# A minibinder on LC3 gamma, substitution by substitution

The surface covered by this 81-residue minibinder spanned a strand, a neighbouring helix and the surrounding loops of microtubule associated protein 1 light chain 3 gamma, an autophagy protein. All structures and effects on binding here were computational estimates, and none was measured.

Target sequence: EMPPFERSQELRPFKQRKCFATRKDEVTNIKSKFPNKLPVIIERYSKEKVLPLLPKTKFLAPPELSLCQFVTIIRIRNRMAIESNQAFYLLVNNRTLCGMSLTLAEIYAHNQDEDGFLYMTYASQEMFGA

Starting binder: SEEEAEVAQSKKYVIDFAKAHYKDKGIDSKEKIQSTIDKINAADAKKVKRLMIAAGLEDSKEHEYPIIENGFAGIKRILNQ

Structure prediction before any mutation:
């Protein structure tokens, strides 16, 4: 599902599209309207060659949701091949694999950005030091 | 028809989500899993849409962001109606 005509379709990272003040204001507004949700940014790993781009990158998720369930939701929403053999990893802050049984609340508490978003990156290959 | 195919596909997505939830929690009761599947398959189109939104598999029209509700707990609440 990665045709040649998607050559220049990769968007700049969210942090490069919006300045810190704007991102922080967005989180403040989100928390005012949805105090029981965690704001999460999900982006494709910059060197990913197999998985397609997500149609949306900004999600509000319940803090009690496990990473396992979150991964399942993301796979289904984007109609990725949900075949049992397709590897799919979510990395926190573009580097850390978290345990699938951890809740998003636990991940957010230790990994949220200074702007208040939790940043995740998806990839089809396990990172060997990056 | 197209409507019937869409409902069937949505049921499959909700079932996949439910199975993933049971696997994540280490719940392997065939009776419990099958009961959940049967309830999903028995749901009419309106209830299936509510299940999709509650599981976070489809957006609600009410919000500008994709909002994932309370995941499986929301599914259970709707199925027990």
């Amino acid at each position: 599902e990665m045709p040649p005509f998607e050559r220049s379709q990769e968007l700049r990272p969210f942090k490069q599209r919006k300045c810190f003040a704007t991102r922080k204001d967005e989180v403040t507004n989100i928390k005012s309207k949805f105090p029981n949700k965690l704001p999460v940014i999900i982006e494709r790993y910059s060197k990913e060659k197999v998985l397609p781009l997500l149609p949306k990158t900004k999600f509000l998720a319940p803090p009690e949701l496990s990473l396992c369930q979150f991964v399942t939701i993301i796979r289904i929403r984007n109609r990725m091949a949900i075949e049992s053999n397709q590897a799919f990893y979510l990395l926190v802050n573009n580097r850390t694999l978290c345990g699938m049984s951890l809740t998003l609340a636990e991940i957010y508490a230790h990994n949220q950005d200074e702007d208040g978003f939790l940043y995740m990156t998806y990839a089809s290959q396990e990172m060997f030091g990056a | 028809s197209e409507e019937e195919a869409e409902v069937a596909q949505s049921k499959k997505y909700v079932i996949d989500f439910a199975k993933a939830h049971y696997k994540d929690k280490g719940i392997d009761s065939k009776e419990k899993i099958q009961s959940t599947i049967d309830k999903i398959n028995a749901a009419d189109a309106k209830k299936v849409k509510r299940l999709m939104i509650a599981a976070g598999l489809e957006d609600s029209k009410e919000h500008e962001y994709p909002i994932i509700e309370n995941g499986f707990a929301g599914i259970k609440r709707i199925l027990n109606q």

At the start, the binder's Tyr13, Phe17 and Leu57 lay against the target helix carrying Ile73 and Ile76, while a long binder loop paired its backbone with the target's Leu60. A script chose the substitutions, building each variant on the running best.

## The loop along the target's strand

Given D16A, H63S, I68R and E69K, the binder was predicted to bind worse than the starting design. Its Ile68 had packed against the target's Ala61, Pro62, Phe70 and Ile73 and hydrogen-bonded to Leu60. Arginine kept only a backbone bond to the target's Lys37, plausibly because a charge suited this greasy site poorly. Ser63 also gave up the target's Phe34.

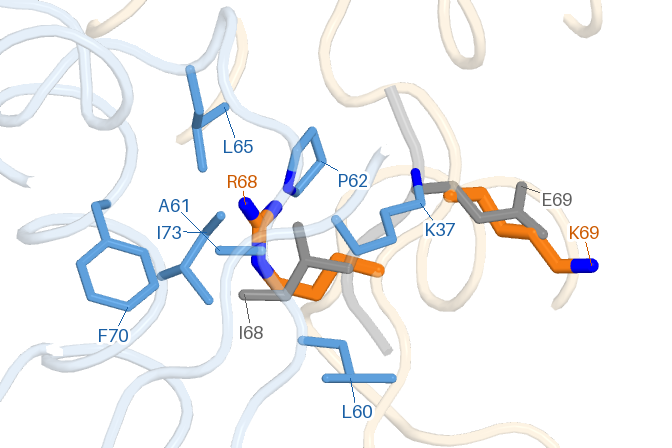
I68R and E69K near the target's Lys37, Leu60 and Ile73, with old side chains gray, new ones orange and target residues blue. Throughout, dashed lines are the polar contacts of just the one model drawn; the text follows the consensus of the predictions, so the two can differ.

The complex bearing E69V and N70Q was likely tighter, and became the running best. The binder's Glu69 had only grazed the target. Val69 packed on the target's Pro62 and took over Ile68's backbone bonds to target residues Lys37 and Leu60, while binder Ile67 paired with target Lys58. The loop had apparently slid by one residue, helped perhaps by valine's preference for extended backbones.

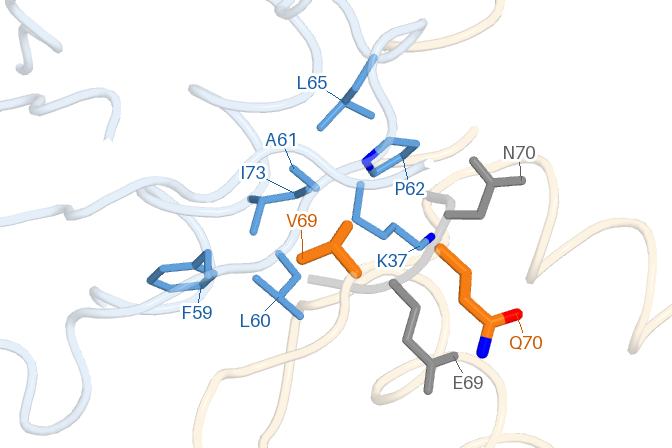
E69V and N70Q near the target's Lys37, Leu60 and Pro62, with the old binder laid onto the new pose.

Variant D24L with I67V brought a predicted loss in affinity. Val67 kept isoleucine's contacts, but Leu24 traded aspartate's hydrogen bond to the target's Ser66 for packing on Ser101. Either that lost bond or valine's smaller bulk could have been responsible.

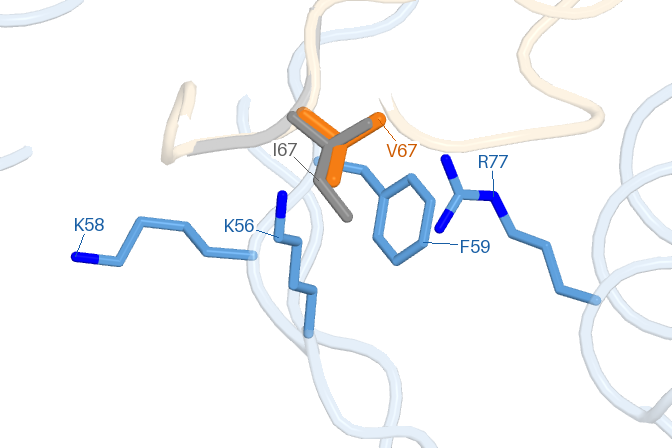
I67V beside the target's Lys56, Lys58, Phe59 and Arg77.

## The target's helix and the adjoining strand

With F17H and G71S, the binder was expected to bind far worse. Its Phe17 had covered the target's Gln69, Thr72 and Ile73, whereas His17 found no steady contact and the pose shifted. Binder position 71 made no steady contact either way, so the smaller, more polar ring was the likelier cause.

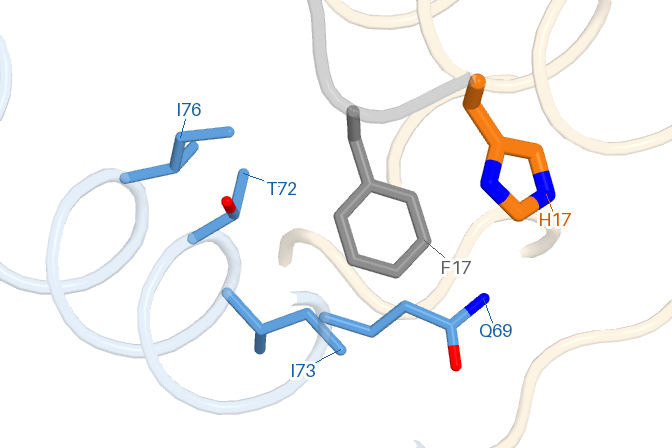
F17H facing the target's Gln69, Thr72 and Ile73.

The modelled complex bearing A55I and V69A was much looser. Binder position 55 still only brushed the target's Ile73. Ala69 lost both the packing on the target's Pro62 and the pairing with Leu60, suggesting that a methyl group was too little to anchor the loop.

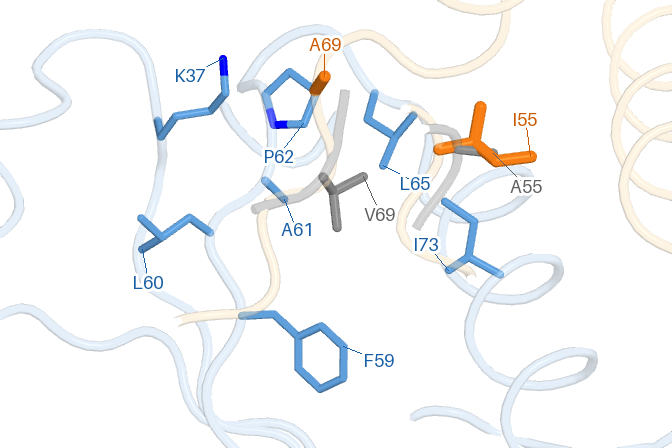
V69A and A55I near the target's Leu60, Pro62 and Ile73.

Variant K12N, A20G, L57E and I67M showed a large predicted loss in affinity. No reliable pose emerged, so new contacts could not be read. The binder's Lys12 had formed a salt bridge with the target's Glu83, and Leu57 had packed on the target's Ile73 and Ile76, an unlikely home for glutamate. Glycine may also have weakened the binder's helix.

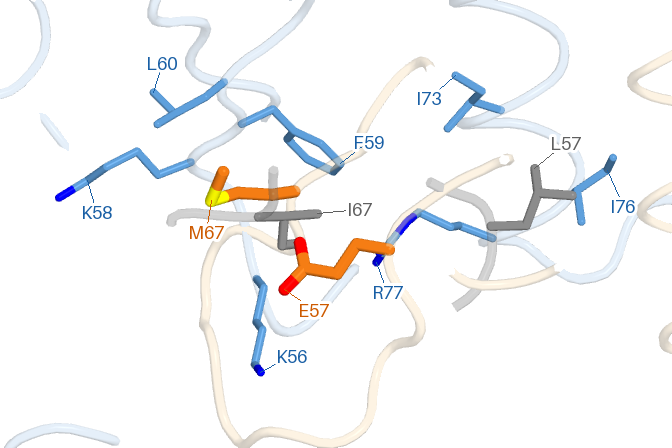
I67M and L57E near the target's Phe59, Ile73 and Ile76, with the variant laid onto the earlier design's pose.

Given F17A and V69Y, the binder was predicted to bind worse. Ala17 merely skimmed the target's Ile76, and Tyr69 lost valine's contacts with the target's Leu60 and Pro62. One side chain was probably too small and the other too bulky.

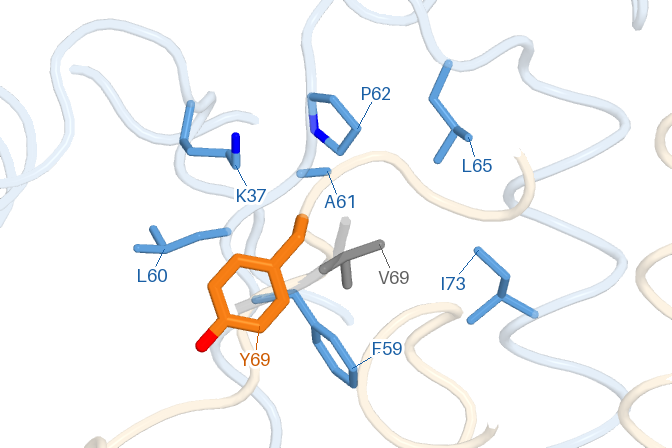
V69Y beside the target's Lys37, Leu60 and Pro62.

The complex bearing Y13F, G56Y, I67Y and V69D was likely far looser. The binder could not be placed with confidence. Both Ile67 and Val69 had paired with the target's strand, and a large ring and a negative charge may have disrupted that fit, though no substitution could be singled out.

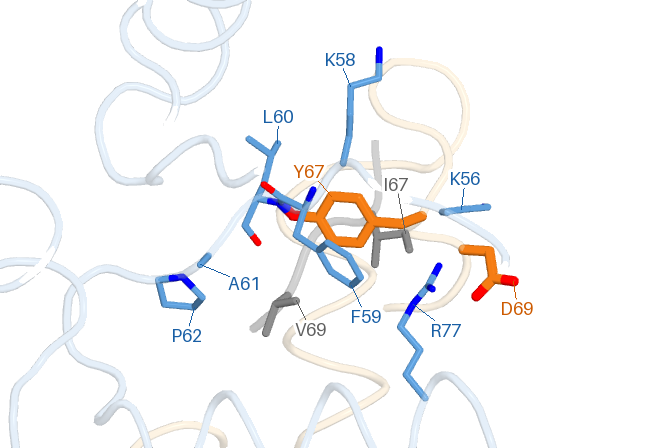
I67Y and V69D along the target's Lys58, Phe59 and Leu60.

Variant G56R with P66T gave a steep drop in computed affinity, again without a trustworthy pose. The binder's Gly56 had hydrogen-bonded through its backbone to the target's Arg77, and Pro66 had packed on target Lys58 and Leu60. Placing one arginine beside another may have been repulsive.

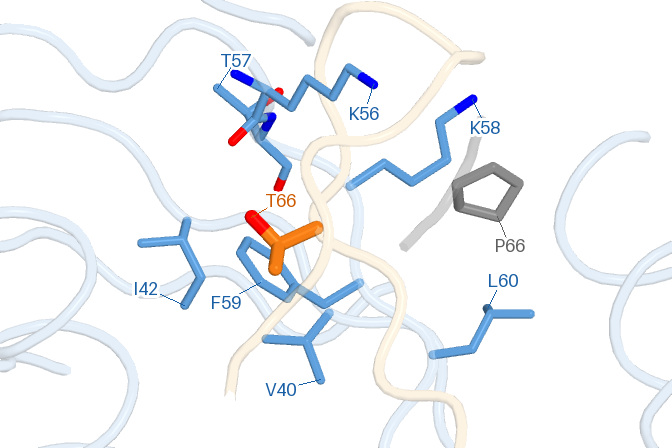
P66T near the target's Lys58 and Leu60, with the variant laid onto the earlier design's pose.

## The polar rim and the hydrophobic patch

With D24Q and Y65H, the binder was expected to bind worse. Gln24 hydrogen-bonded to the backbone of the target's Ser101 instead of to Ser66, and His65 lost tyrosine's packing on the target's Lys58. The binder's Lys12 also lost its salt bridge, so the cost may have been spread out.

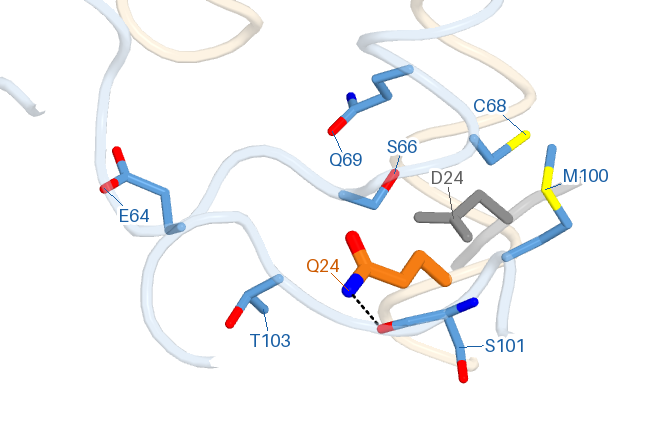
D24Q among the target's Ser66, Cys68 and Ser101.

The modelled complex bearing F17W and L57Q was much looser, and its geometry remained uncertain. Both original residues had packed on the target's Ile73. Tryptophan may have crowded that patch, while glutamine offered it a polar amide.

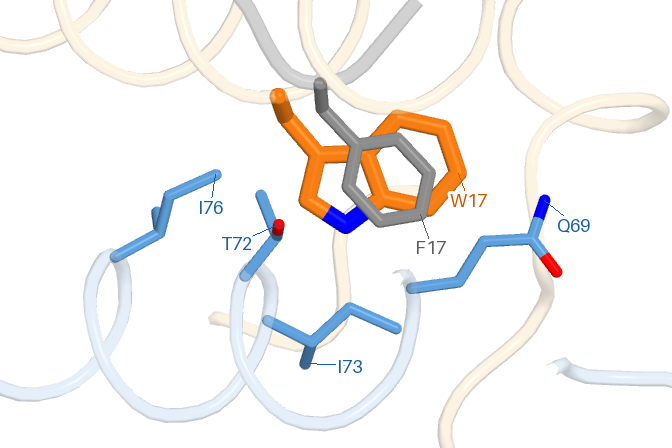
F17W facing the target's Gln69, Thr72, Ile73 and Ile76.

Variant L57F with I68P showed a large predicted loss in affinity. Phe57 still reached the target's Ile73 and Ile76, and Pro68 still reached Phe34 and Leu60. However, the binder's Ile67 lost its pairing with the target's Lys58 and its packing on Lys56 and Phe59. Proline, rigid and lacking an amide hydrogen, plausibly distorted the neighbouring backbone.

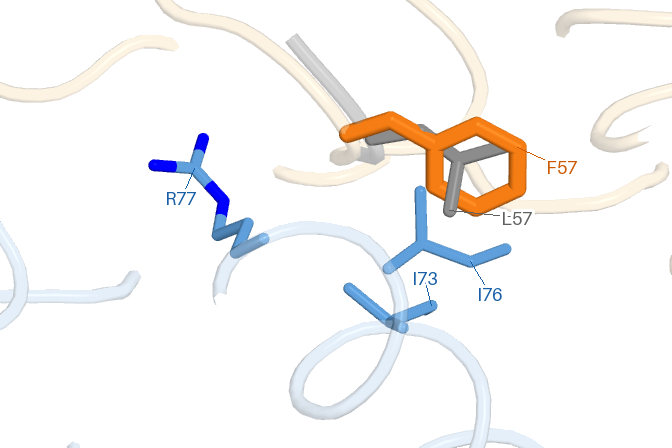
L57F against the target's Ile73, Ile76 and Arg77.

Given D24H and Q70Y, the binder was predicted to bind worse. His24 packed on the target's Ser66 and Ser101 without aspartate's hydrogen bond, and Tyr70 leaned on the target's Lys37. The added packing apparently did not offset losing that bond and the salt bridge from the binder's Lys12.

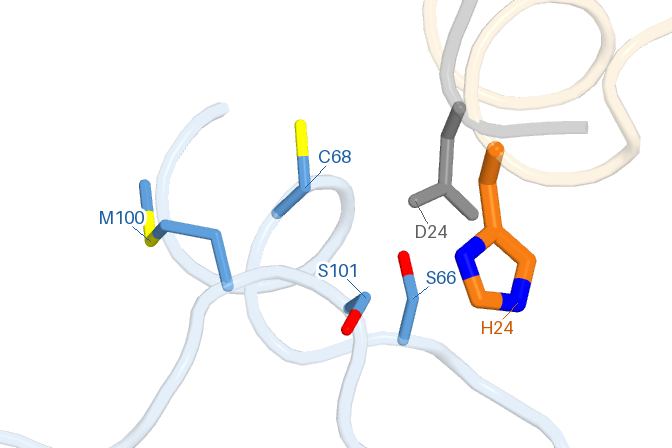
D24H beside the target's Ser66 and Ser101.

The complex bearing D24E and E58Q was likely no different in strength, and the running best stayed. Glu24 kept the hydrogen bond to the target's Ser66 and added one to Gln69, while Gln58 made a backbone bond to the target's Arg77. Such bonds may gain little where water competes for them.

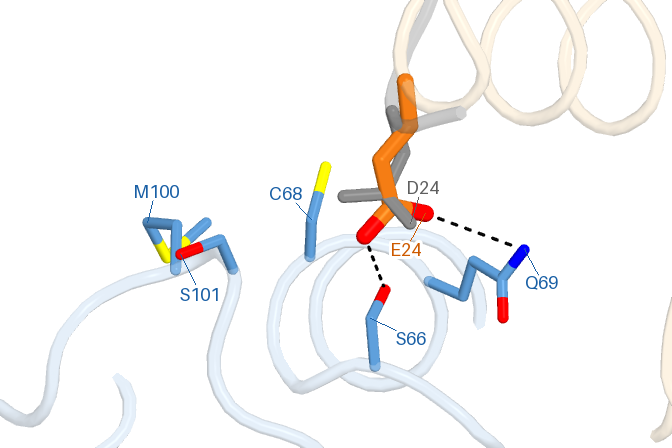
D24E near the target's Ser66, Cys68 and Gln69.

## The loop's register and the binder's first helix

Variant E58L with P66Y brought a predicted gain in affinity and became the running best. Leu58, like glutamate, hardly touched the target. The pose shifted, and Tyr66 took Ile67's former place, packing on the target's Lys56, Phe59 and Arg77 and pairing with Lys58 and Leu60. Removing proline supplied a backbone amide hydrogen, which probably allowed this register.

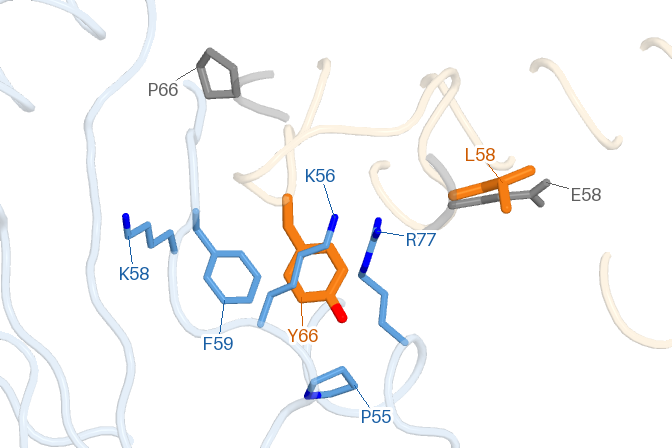
P66Y and E58L near the target's Lys56, Phe59 and Arg77, with the old binder laid onto the new pose.

With D24S and K30E, the binder was expected to bind far worse. Ser24 restored a hydrogen bond to the target's Ser66 that the preceding shift had broken, and binder Phe17 left the target's Thr72 and reached Leu65. Binder position 30 had no steady target contact before or after. The contacts did not explain so large a loss.

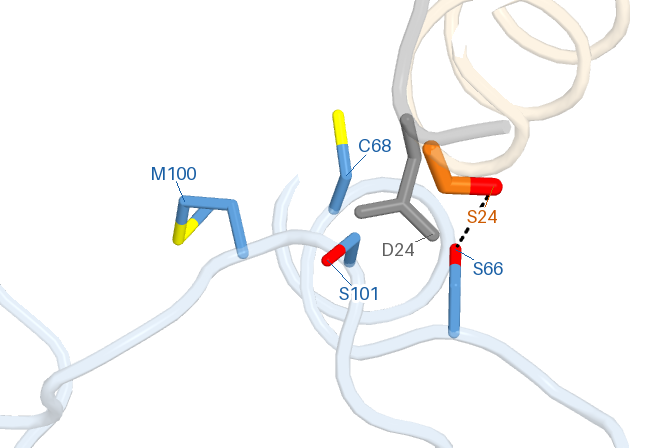
D24S near the target's Ser66 and Ser101, with the old binder laid onto the new pose.

The complex bearing K30E and Y65D was likely looser. The binder's Tyr65 had hydrogen-bonded to the target's Glu26 and packed among Ile30, Lys58, Phe59, Leu60 and Phe117, whereas Asp65 only grazed the target's Lys56 and Lys58. Losing that ring from the site may have mattered, but so may K30E, shared with the previous variant.

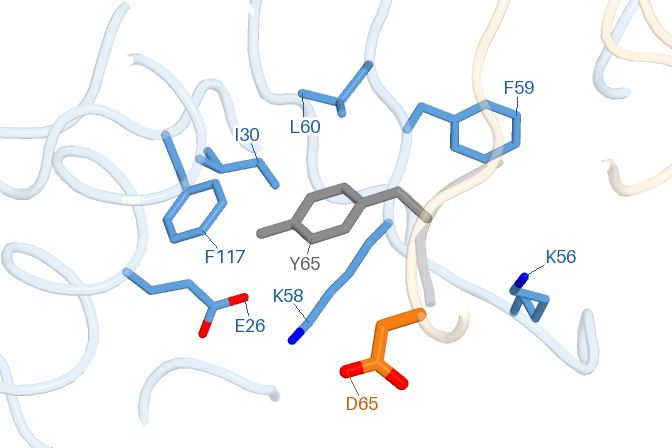
Y65D beside the target's Glu26, Ile30, Leu60 and Phe117.

Variant Y13D, D24S, Y65D and I68V gave a predicted gain in affinity and became the running best. Asp13 kept contact with the target's Ile76 and added a salt bridge to Arg79, while Ser24 hydrogen-bonded to target Ser66. The loop slid again: Val68 packed on the target's Phe34 and Leu60, and binder Ile67 and Val69 resumed their pairing. Asp65 made little contact, but Tyr66 filled the site Tyr65 had vacated, which may explain why Y65D was tolerated here. No substitution could take sole credit.

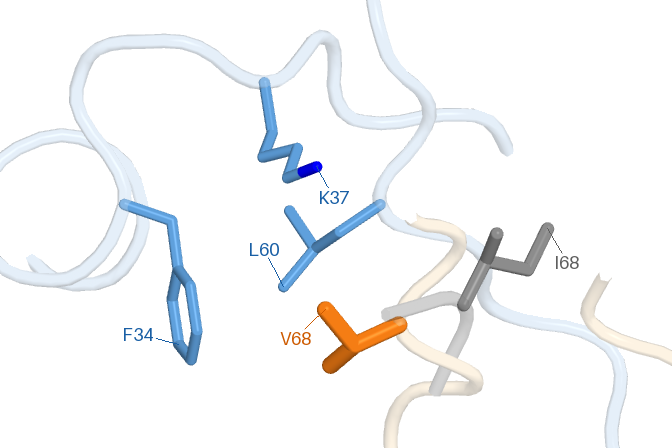
I68V beside the target's Phe34, Lys37 and Leu60, with the old binder laid onto the new pose.

## What the target wants from a binder

That variant was the best overall, with a confidently modelled interface and predicted binding far better than the start's. It carried Y13D, D24S, E58L, Y65D, P66Y, I68V, E69V and N70Q.

Final binder: SEEEAEVAQSKKDVIDFAKAHYKSKGIDSKEKIQSTIDKINAADAKKVKRLMIAAGLLDSKEHEDYIVVQGFAGIKRILNQ

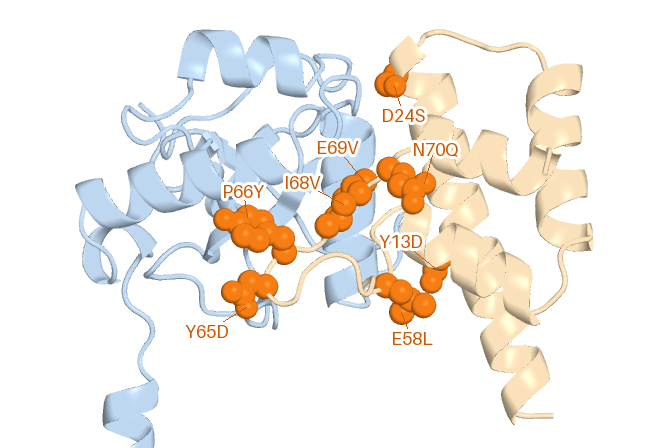
The whole final complex, with the target pale blue, the binder pale orange and side chains that differ from the start as orange spheres.

The predictions favored an extended binder loop paired with the target's Lys58 and Leu60. It presented a tyrosine, finally Tyr66, to the target's Glu26, Ile30 and Phe117, followed by branched hydrophobic residues at binder positions 67 to 69. Because this loop could slide, filling each site seemed to matter more than which position filled it.

On the target's helix, the predictions favored binder Phe17 and Leu57 against Ile73, with Gly56 next to the target's Arg77. Polar residues suited the edges: binder Asp13 faced target Arg79, Asp59 bridged to target Lys56 and Arg77, and Ser24 bonded to target Ser66.

The predictions disfavored variants that replaced binder Phe17, Gly56 or Leu57, put proline or charge within the paired segment, swapped Val69 for alanine or tyrosine, or carried K30E. Since substitutions always came in groups, each of these preferences remained an inference.